Side-chain replacements in a minibinder for a GPP34 family phosphoprotein

The target is a GPP34 family phosphoprotein from Jatrophihabitans sp. Its site consists of a helical stretch, where valine and leucine lie among serines and glutamines, and the loop that follows.

Target sequence: MTTLPGDTEQLALAVCRLALNPARGRLRHPHHVGIAVRAALFTELAGSGRLIGLHHPQAIGEAVTGNPLTDALHRAVAGRRPTPWRRWYGHIDADRKAATNALIEAGRWRSEGRRLVDVDPSSTVLQQQQVATLLAAKQAPETLDLALLVLLAGGYGAGSVRPGPKRSRRLAKPWLEPHLQIAGHGGDATLAALRGAFRAMHRANTLPFTSR

Starting sequence of the 93-residue binder: MRLPESLRNFVDSVIARARRSGSRDLKGFAGDLRRVHNRELSRAELERFARRLNRVIKRHEDSDDPRDRFLAEKMKVVKGFLYQYYGIRSGDQ

Structure prediction before any mutation:
Amino acid sequence: MTTLPGDTEQLALAVCRLALNPARGRLRHPHHVGIAVRAALFTELAGSGRLIGLHHPQAIGEAVTGNPLTDALHRAVAGRRPTPWRRWYGHIDADRKAATNALIEAGRWRSEGRRLVDVDPSSTVLQQQQVATLLAAKQAPETLDLALLVLLAGGYGAGSVRPGPKRSRRLAKPWLEPHLQIAGHGGDATLAALRGAFRAMHRANTLPFTSR
Amino acid sequence: MRLPESLRNFVDSVIARARRSGSRDLKGFAGDLRRVHNRELSRAELERFARRLNRVIKRHEDSDDPRDRFLAEKMKVVKGFLYQYYGIRSGDQ
């Protein structure tokens, strides 16, 4: 019962998809969502052996796999001098827009003027409520990918009244560390990417006159 | 109205877990859920279901049995869905 219903979607796309309020047809916290999407892409790269680094991301492994979102981020990391994790969350609109376009191309969303329409809104609402409930109960999901989804979507507040980046930050290490030790891949990079993301989301909450 | 497939599938997993509970109240509720969650329901029936669901949640959310507390948390997902998707309140909202 802790596993979300059978969705084999790429993590970054799932993170983006759960941000849509189906009734309003808009992302509620688009800046937080952009941060969460980029963090998801970092964790996908780390999990596939294409990213490492405790203090800054470092691109390794295959440069091109055919996934346009992870390939673009990998290329961006490879083409830049060592840059601390916190600086990777300043200009995230491109990733959010690319994830939006990928969801439209996959037929999961339709664009109707300024609105986005979810073609399966009941599944989305159920998943949003599952995220909110798992976080409120502090109940660790059974798999790495599900834990990542819940932490990131919780960061921007899926199924909840407000964003919860502080709670997601506190839960990240105890929820993820057992999986990351077994997997033997970029666990340090995964935790560092999430810490940077949740710190960036928290700063966005405290700035007056930032995005609405 | 008929509950969407995603919710019906989620409720099936709730039923399966509730049937294994040591609580006769949860087992009885599981039987009631099994009879109704897959059929056409009027709005009035859904409102009554939501009220029953909320009462079962409240009776078990602070249970000494951690499995029953966990199950109550899953029932909160159903409650939140009914409110968000259908606008159905459960009485204590």

Nothing here is measured: all structures and outcomes are computed predictions. Each variant is made from the best design so far, called the working design, and compared with it.

1. For predicted binding, is L7A/F81P an upgrade or a downgrade? A large downgrade. In the starting binder, Phe81 in helix 4 rests against target Ser122, Val125 and Leu126, while Leu7 in helix 1 grazes Leu126. The variant cannot be placed reliably on the target. Proline removes the aromatic ring and probably disrupts the helix, though shortening Leu7 may also contribute.

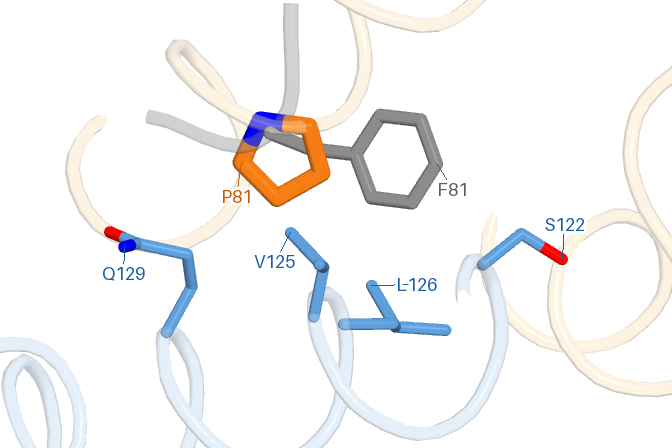
F81P overlaid on the earlier pose, with the old side chain gray, the new one orange and target Ser122, Val125, Leu126 and Gln129 blue. Here and below, any dashes link polar atoms that lie close in one sampled model; only those that persist from model to model count as bonds in the text.

2. Is F10Y/V11L predicted to bind more tightly than the working design? Yes, and both replacements are carried forward. In binder helix 1, Tyr10 lies against target Leu126 as phenylalanine did, and position 11 has no lasting target contact with either side chain. The contacts do not explain the gain. Leucine favors helices more than valine does, so it may steady the binder.

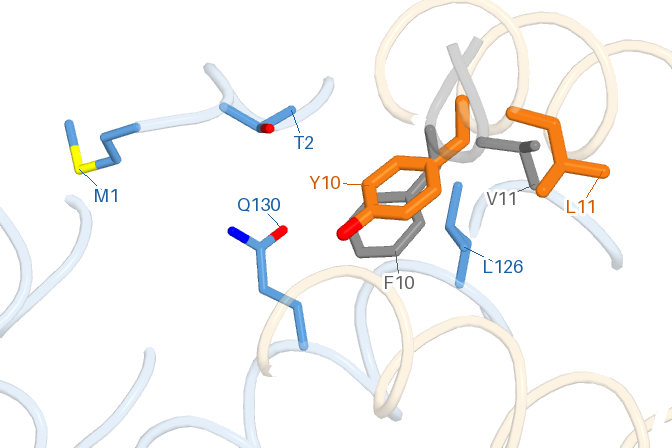
F10Y/V11L, shown with target Met1, Thr2, Leu126 and Gln130.

3. Does Y83K/Q84L do anything to modelled binding? Yes, it weakens it greatly. Gln84 in binder helix 4 touches target Val125 and hydrogen-bonds to Gln128 and Gln129. Leucine keeps the Val125 contact, but its side chain cannot form those bonds, a likely cause of the loss. Binder position 83 does not engage the target before or after, although replacing it could affect the fold.

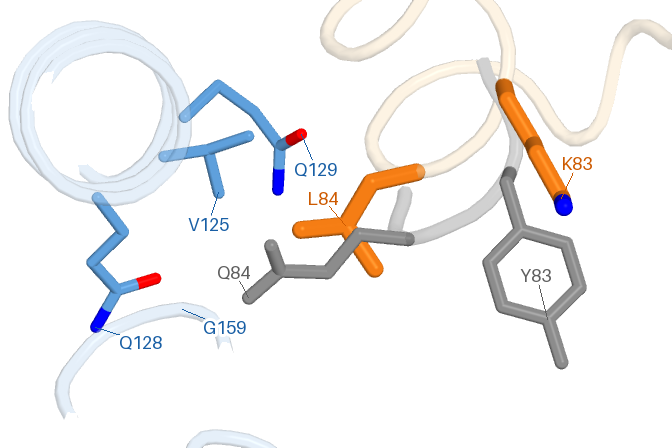
Y83K/Q84L, shown with target Val125, Gln128 and Gln129.

4. How does R52K/F70Q stack up against the working design on predicted binding? Ahead of it, so both replacements stay. In binder helix 4, Phe70 only brushes target Gln139, whereas Gln70 hydrogen-bonds to target Glu142. An amide plausibly suits this polar loop better than a phenyl ring. Position 52 in binder helix 3 makes no steady contact either way, and its share cannot be separated.

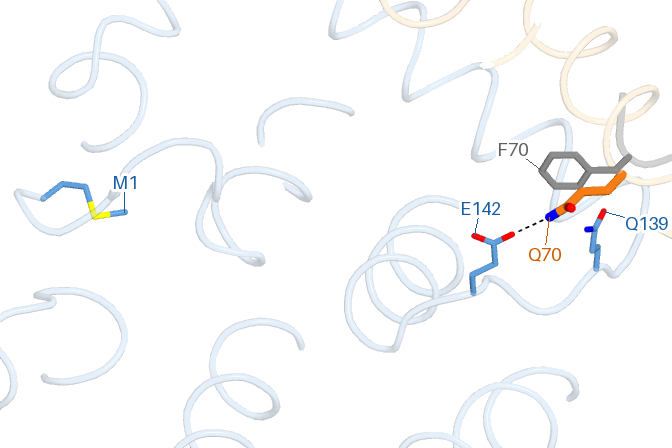
F70Q, shown with target Gln139 and Glu142.

5. Is predicted binding lost with S6E/K76L? Yes, it declines sharply. Ser6 in binder helix 1 hydrogen-bonds to target Ser122 and the backbone of Ser123, while Lys76 in helix 4 just reaches target Thr133. The variant has no dependable bound arrangement. A longer, charged glutamate may fit poorly where serine sits so close, but either replacement could be responsible.

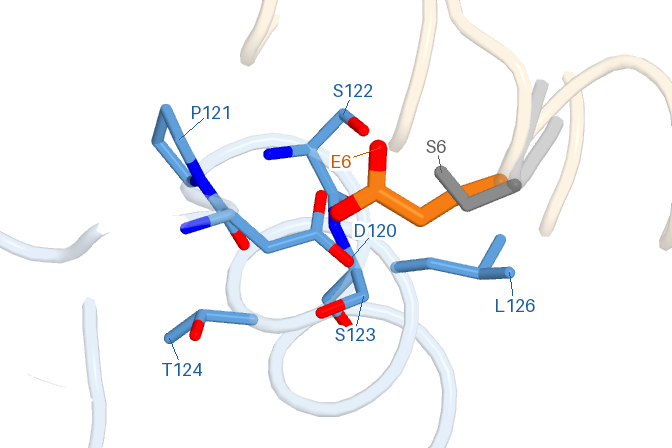
S6E overlaid on the earlier pose, with target Asp120, Ser122 and Ser123.

6. Is V77T/Y85L an upgrade or a downgrade for computed binding? A steep downgrade. In binder helix 4, Thr77 keeps valine's contacts with target Gln129 and Gln130 and hydrogen-bonds to Thr133, but Leu85 scarcely reaches target Ser122 and Val125, which tyrosine covered. Binder Ser6, Gln70 and Gln84 also lose hydrogen bonds. New contacts, including a salt bridge from binder Asp62 to target Lys138, apparently cannot compensate for the disturbed fit.

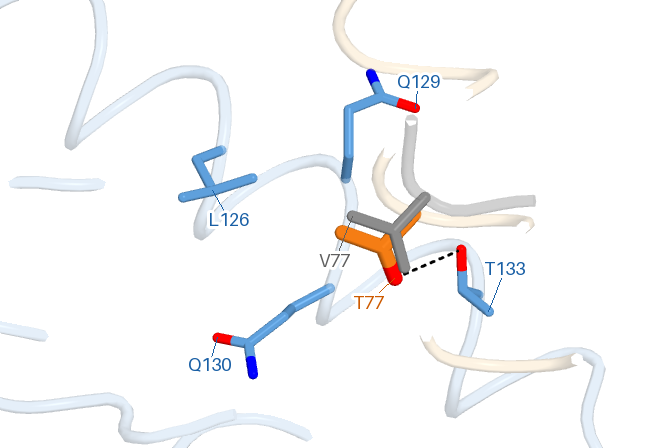
V77T, shown with target Gln129, Gln130 and Thr133.

7. Is Y10I/E73T expected to bind more tightly than the working design? No, more weakly. Binder Ile10 still meets target Leu126. In helix 4, Thr73 hydrogen-bonds to target Gln139, where glutamate only skimmed Thr133, Ala137 and Gln139. However, binder Ser6 loses its bond to the target Ser123 backbone. Removing the ring at position 10 may shift helix 1, though that replacement is not tested alone.

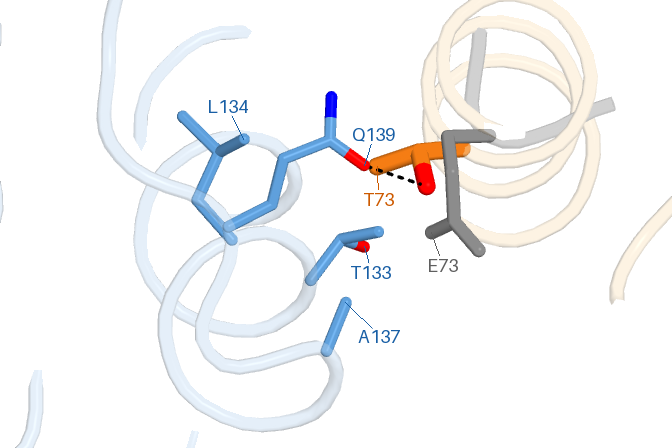
E73T, shown with target Thr133, Ala137 and Gln139.

8. Does G31S/G80K affect predicted binding at all? Yes, it weakens it severely. Gly31 in binder helix 2 has no regular target contact, and Gly80 in helix 4 lightly touches target Gln129. No trustworthy pose emerges for the variant. Glycine may let the helices approach closely, leaving too little room for lysine, although Ser31 could also disturb the binder's fold.

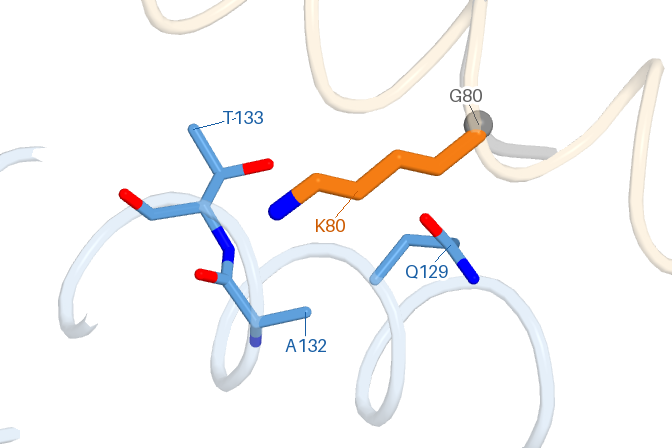
G80K overlaid on the earlier pose, with target Gln129, Ala132 and Thr133.

9. How does L7F/Y85Q compare with the working design on modelled binding? Far behind it. Binder Phe7 only grazes target Leu126, as leucine did. Binder Gln85 retains target Ser122 but gives up Val125, and hydrogen bonds vanish from binder Ser6 to target Ser122 and Ser123 and from binder Gln84 to target Gln128. Together with variant 6, this suggests that the Tyr85 ring helps seat this end of the interface.

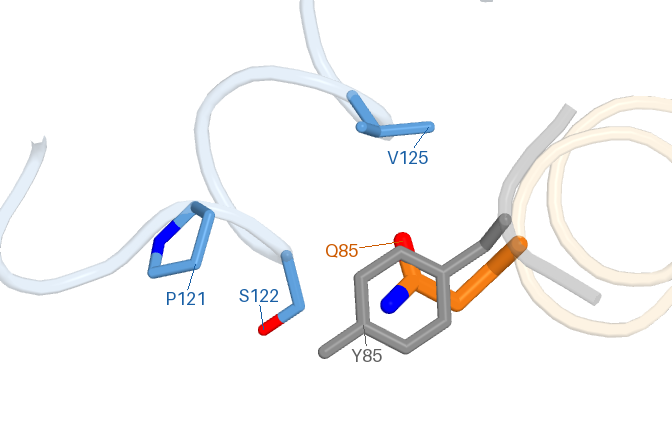
Y85Q, shown with target Pro121, Ser122 and Val125.

10. Is computed binding lost with S6P/Q70M? No, it is roughly preserved, and the working design stays. Binder Pro6 sits against target Ser122 and Ser123 without serine's hydrogen bonds. Binder Met70 likewise trades a hydrogen bond for contact with target Gln139 and Glu142, while binder Lys74 gains a salt bridge to Glu142. Close fit may substitute for hydrogen bonding here, or opposing effects may cancel.

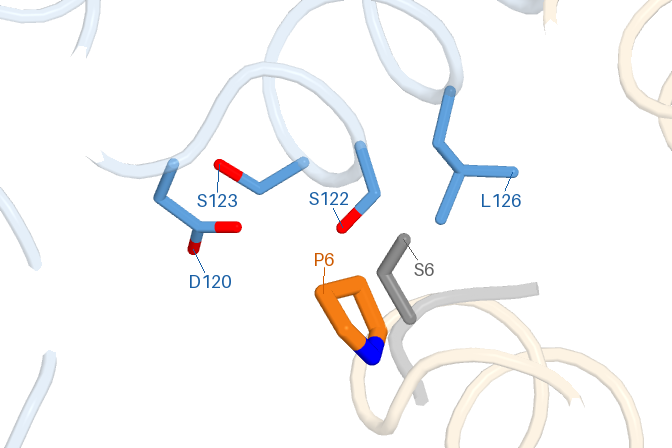
S6P, shown with target Asp120, Ser122 and Ser123.

11. For predicted binding, is N54E/Q70F an upgrade or a downgrade? A downgrade. Binder Phe70 leans on target Glu142 but cannot hydrogen-bond to it as glutamine does. Position 54 in binder helix 3 has no stable target contact in either form. As in variant 4, a phenyl ring seems a poorer neighbor for the polar loop, though each comparison includes a second replacement.

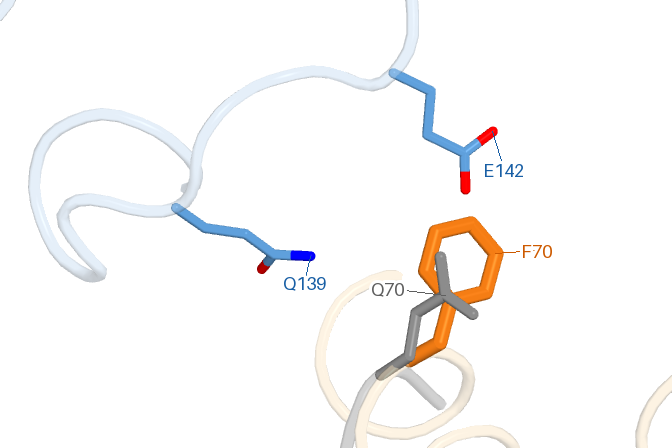
Q70F, shown with target Gln139 and Glu142.

12. Is Y10F/E73L predicted to bind more tightly than the working design? Yes, and both replacements are kept. Binder Leu73 settles against target Ala137 and Gln139, which glutamate hardly reached, while Phe10 maintains contact with target Leu126. The gain comes even though binder Gln70 loses its hydrogen bond to target Glu142. Nonpolar packing at position 73 is a plausible reason, but Phe10 may share the credit.

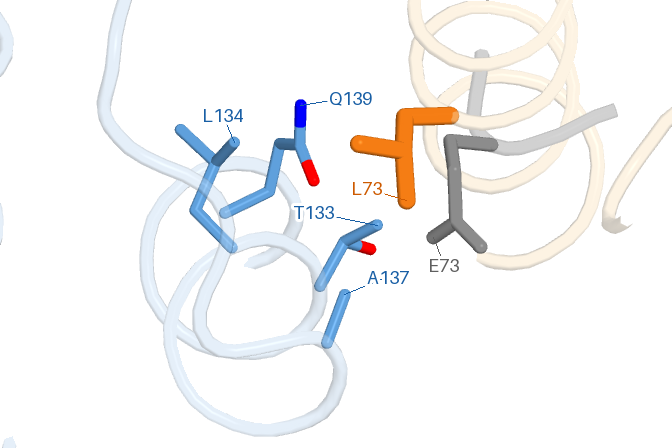
E73L, shown with target Thr133, Leu134, Ala137 and Gln139.

13. Does R17P/L73Y do anything to modelled binding? Yes, it weakens it. Proline removes the salt bridge from binder Arg17 to target Glu142 and may bend helix 1. Binder Tyr73 leaves target Ala137 for Thr133 and Leu134, keeping Gln139. Although binder Gln70 gains hydrogen bonds to target Gln139 and Glu142, the proline, the bulkier tyrosine or both appear to cost more.

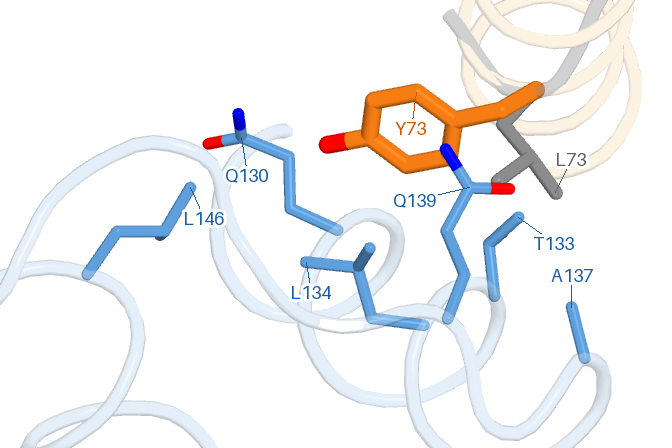
L73Y, shown with target Thr133, Leu134, Ala137 and Gln139.

14. How does R17S/Q70H stack up on predicted binding? Roughly level with the working design, which is retained. Binder Arg17 and Gln70 both meet target Glu142, whereas neither Ser17 nor His70 holds a steady target contact. These interactions therefore look dispensable, which suggests that the lost salt bridge alone does not explain variant 13.

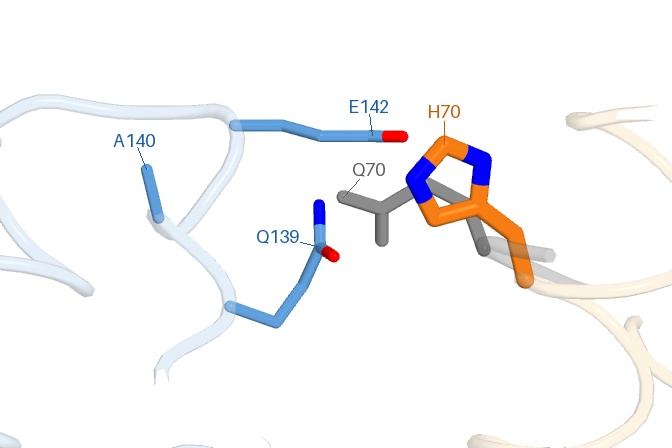
Q70H, shown with target Gln139, Ala140 and Glu142.

15. Is modelled binding lost with P4N/V77S? Yes, it falls a long way. Binder Val77 nestles among target Gln129, Gln130 and Thr133, but serine reaches only Gln130. In the binder's opening loop, Asn4 hydrogen-bonds to target Ser122, where proline rested, and binder Ser6 swaps its bond to the target Ser123 backbone for one to Asp120. Losing valine's nonpolar bulk is a likely cause, perhaps compounded by a looser loop.

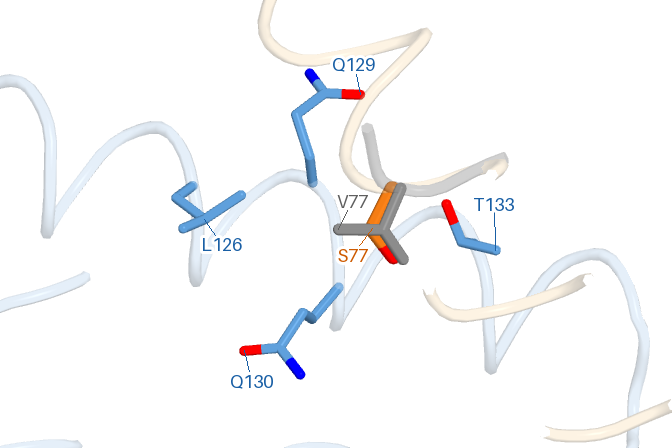
V77S, shown with target Gln129, Gln130 and Thr133.

16. Is S23N/Q70S an upgrade or a downgrade for computed binding? Neither; it is a sideways move and is not carried forward. Binder Ser70 hydrogen-bonds to target Glu142, which Gln70 simply touches, and binder loop position 23 has no persistent target contact before or after. Again, a bond to Glu142 seems to add little.

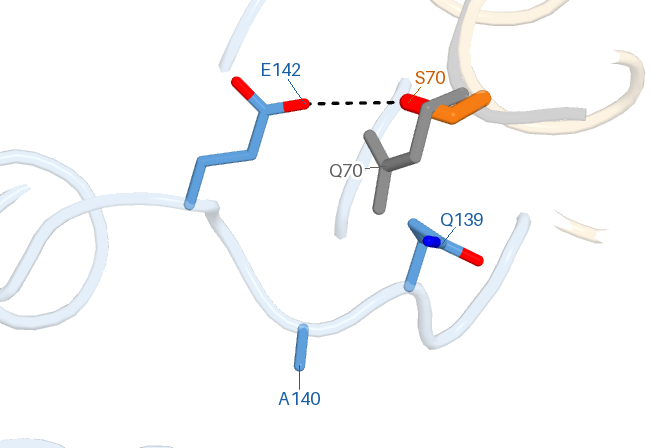
Q70S, shown with target Gln139, Ala140 and Glu142.

17. Is F10N/Y85N expected to bind more tightly than the working design? No, far more weakly. Binder Phe10 covers target Leu126, and binder Tyr85 covers target Ser122 and Val125. With asparagine at both positions, the binder's placement becomes uncertain. Small polar amides probably cannot replace rings on this partly hydrophobic surface, although the cost of each is unknown.

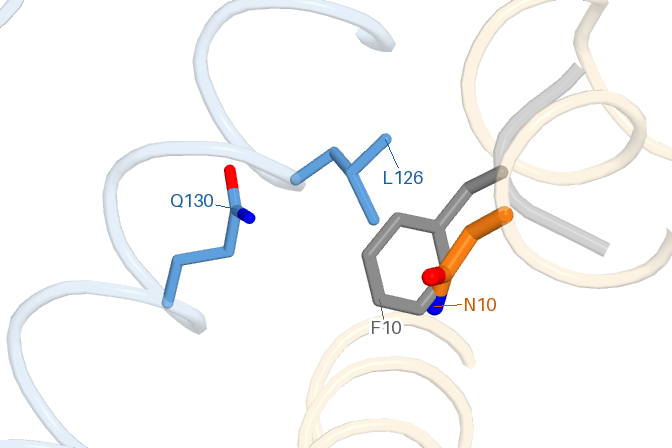
F10N overlaid on the earlier pose, with target Leu126 and Gln130.

18. Does Q70R/V77L change predicted binding? Yes, it weakens it. Binder Leu77 keeps target Gln129 and Gln130 but exchanges Thr133 for Leu126, while binder Arg70 leaves target Glu142 and only brushes Gln139. The binder also loses Arg17's salt bridge to target Glu142 and Lys76's contact with target Thr133. Leucine may be a poorer shape for valine's niche, though arginine could contribute.

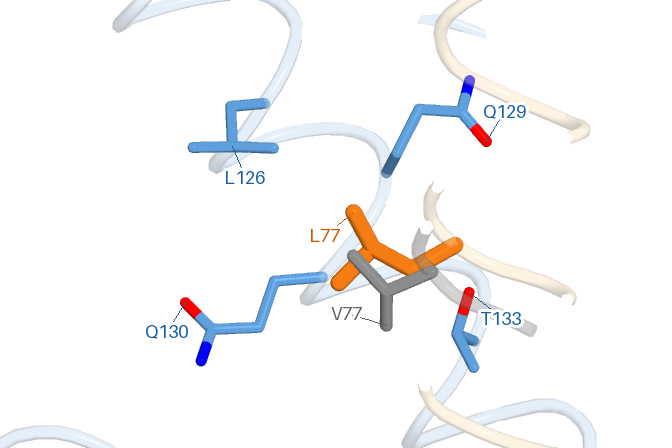
V77L, shown with target Leu126, Gln129, Gln130 and Thr133.

The best design overall is variant 12, which differs from the start by V11L/R52K/F70Q/E73L. It is predicted to bind far better than the start, and its interface is modelled with confidence.

Final sequence: MRLPESLRNFLDSVIARARRSGSRDLKGFAGDLRRVHNRELSRAELERFARKLNRVIKRHEDSDDPRDRQLALKMKVVKGFLYQYYGIRSGDQ

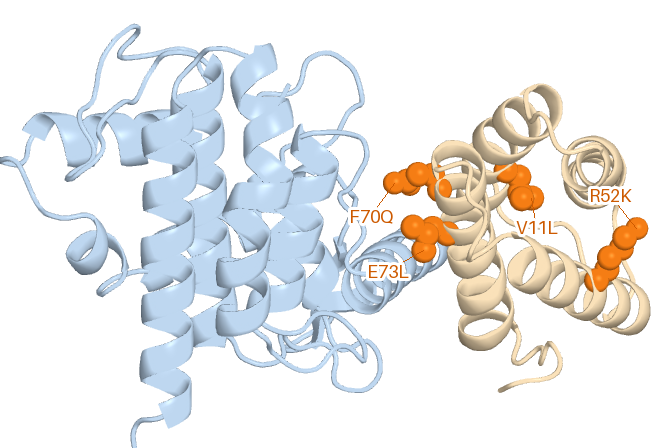
The whole final complex, with the target pale blue, the binder pale orange and side chains that differ from the start as orange spheres.

The predictions favor a binder that lays helix 4 along the target's helical stretch, supported by helix 1. Aromatic side chains at binder positions 10, 81 and 85 cover the patch formed by target Ser122, Val125 and Leu126. A compact valine at binder position 77 fits among target Gln129, Gln130 and Thr133, and glutamine at 84 offers target Gln129 a hydrogen bond. Leucine is favored at binder position 73, beside target Ala137 and Gln139. Binder position 6 accepts the compact serine or proline, while position 70 tolerates glutamine, methionine, histidine or serine.

Within the binder, the predictions disfavor proline at helical positions 17 and 81, glutamate at 6, lysine in place of Gly80, phenylalanine at 70, polar or larger side chains at 77, and loss of the amide at 84 or the ring at 85. They also suggest that an added hydrogen bond need not make up for lost packing. Because every variant pairs two replacements, these preferences for single positions remain inferences.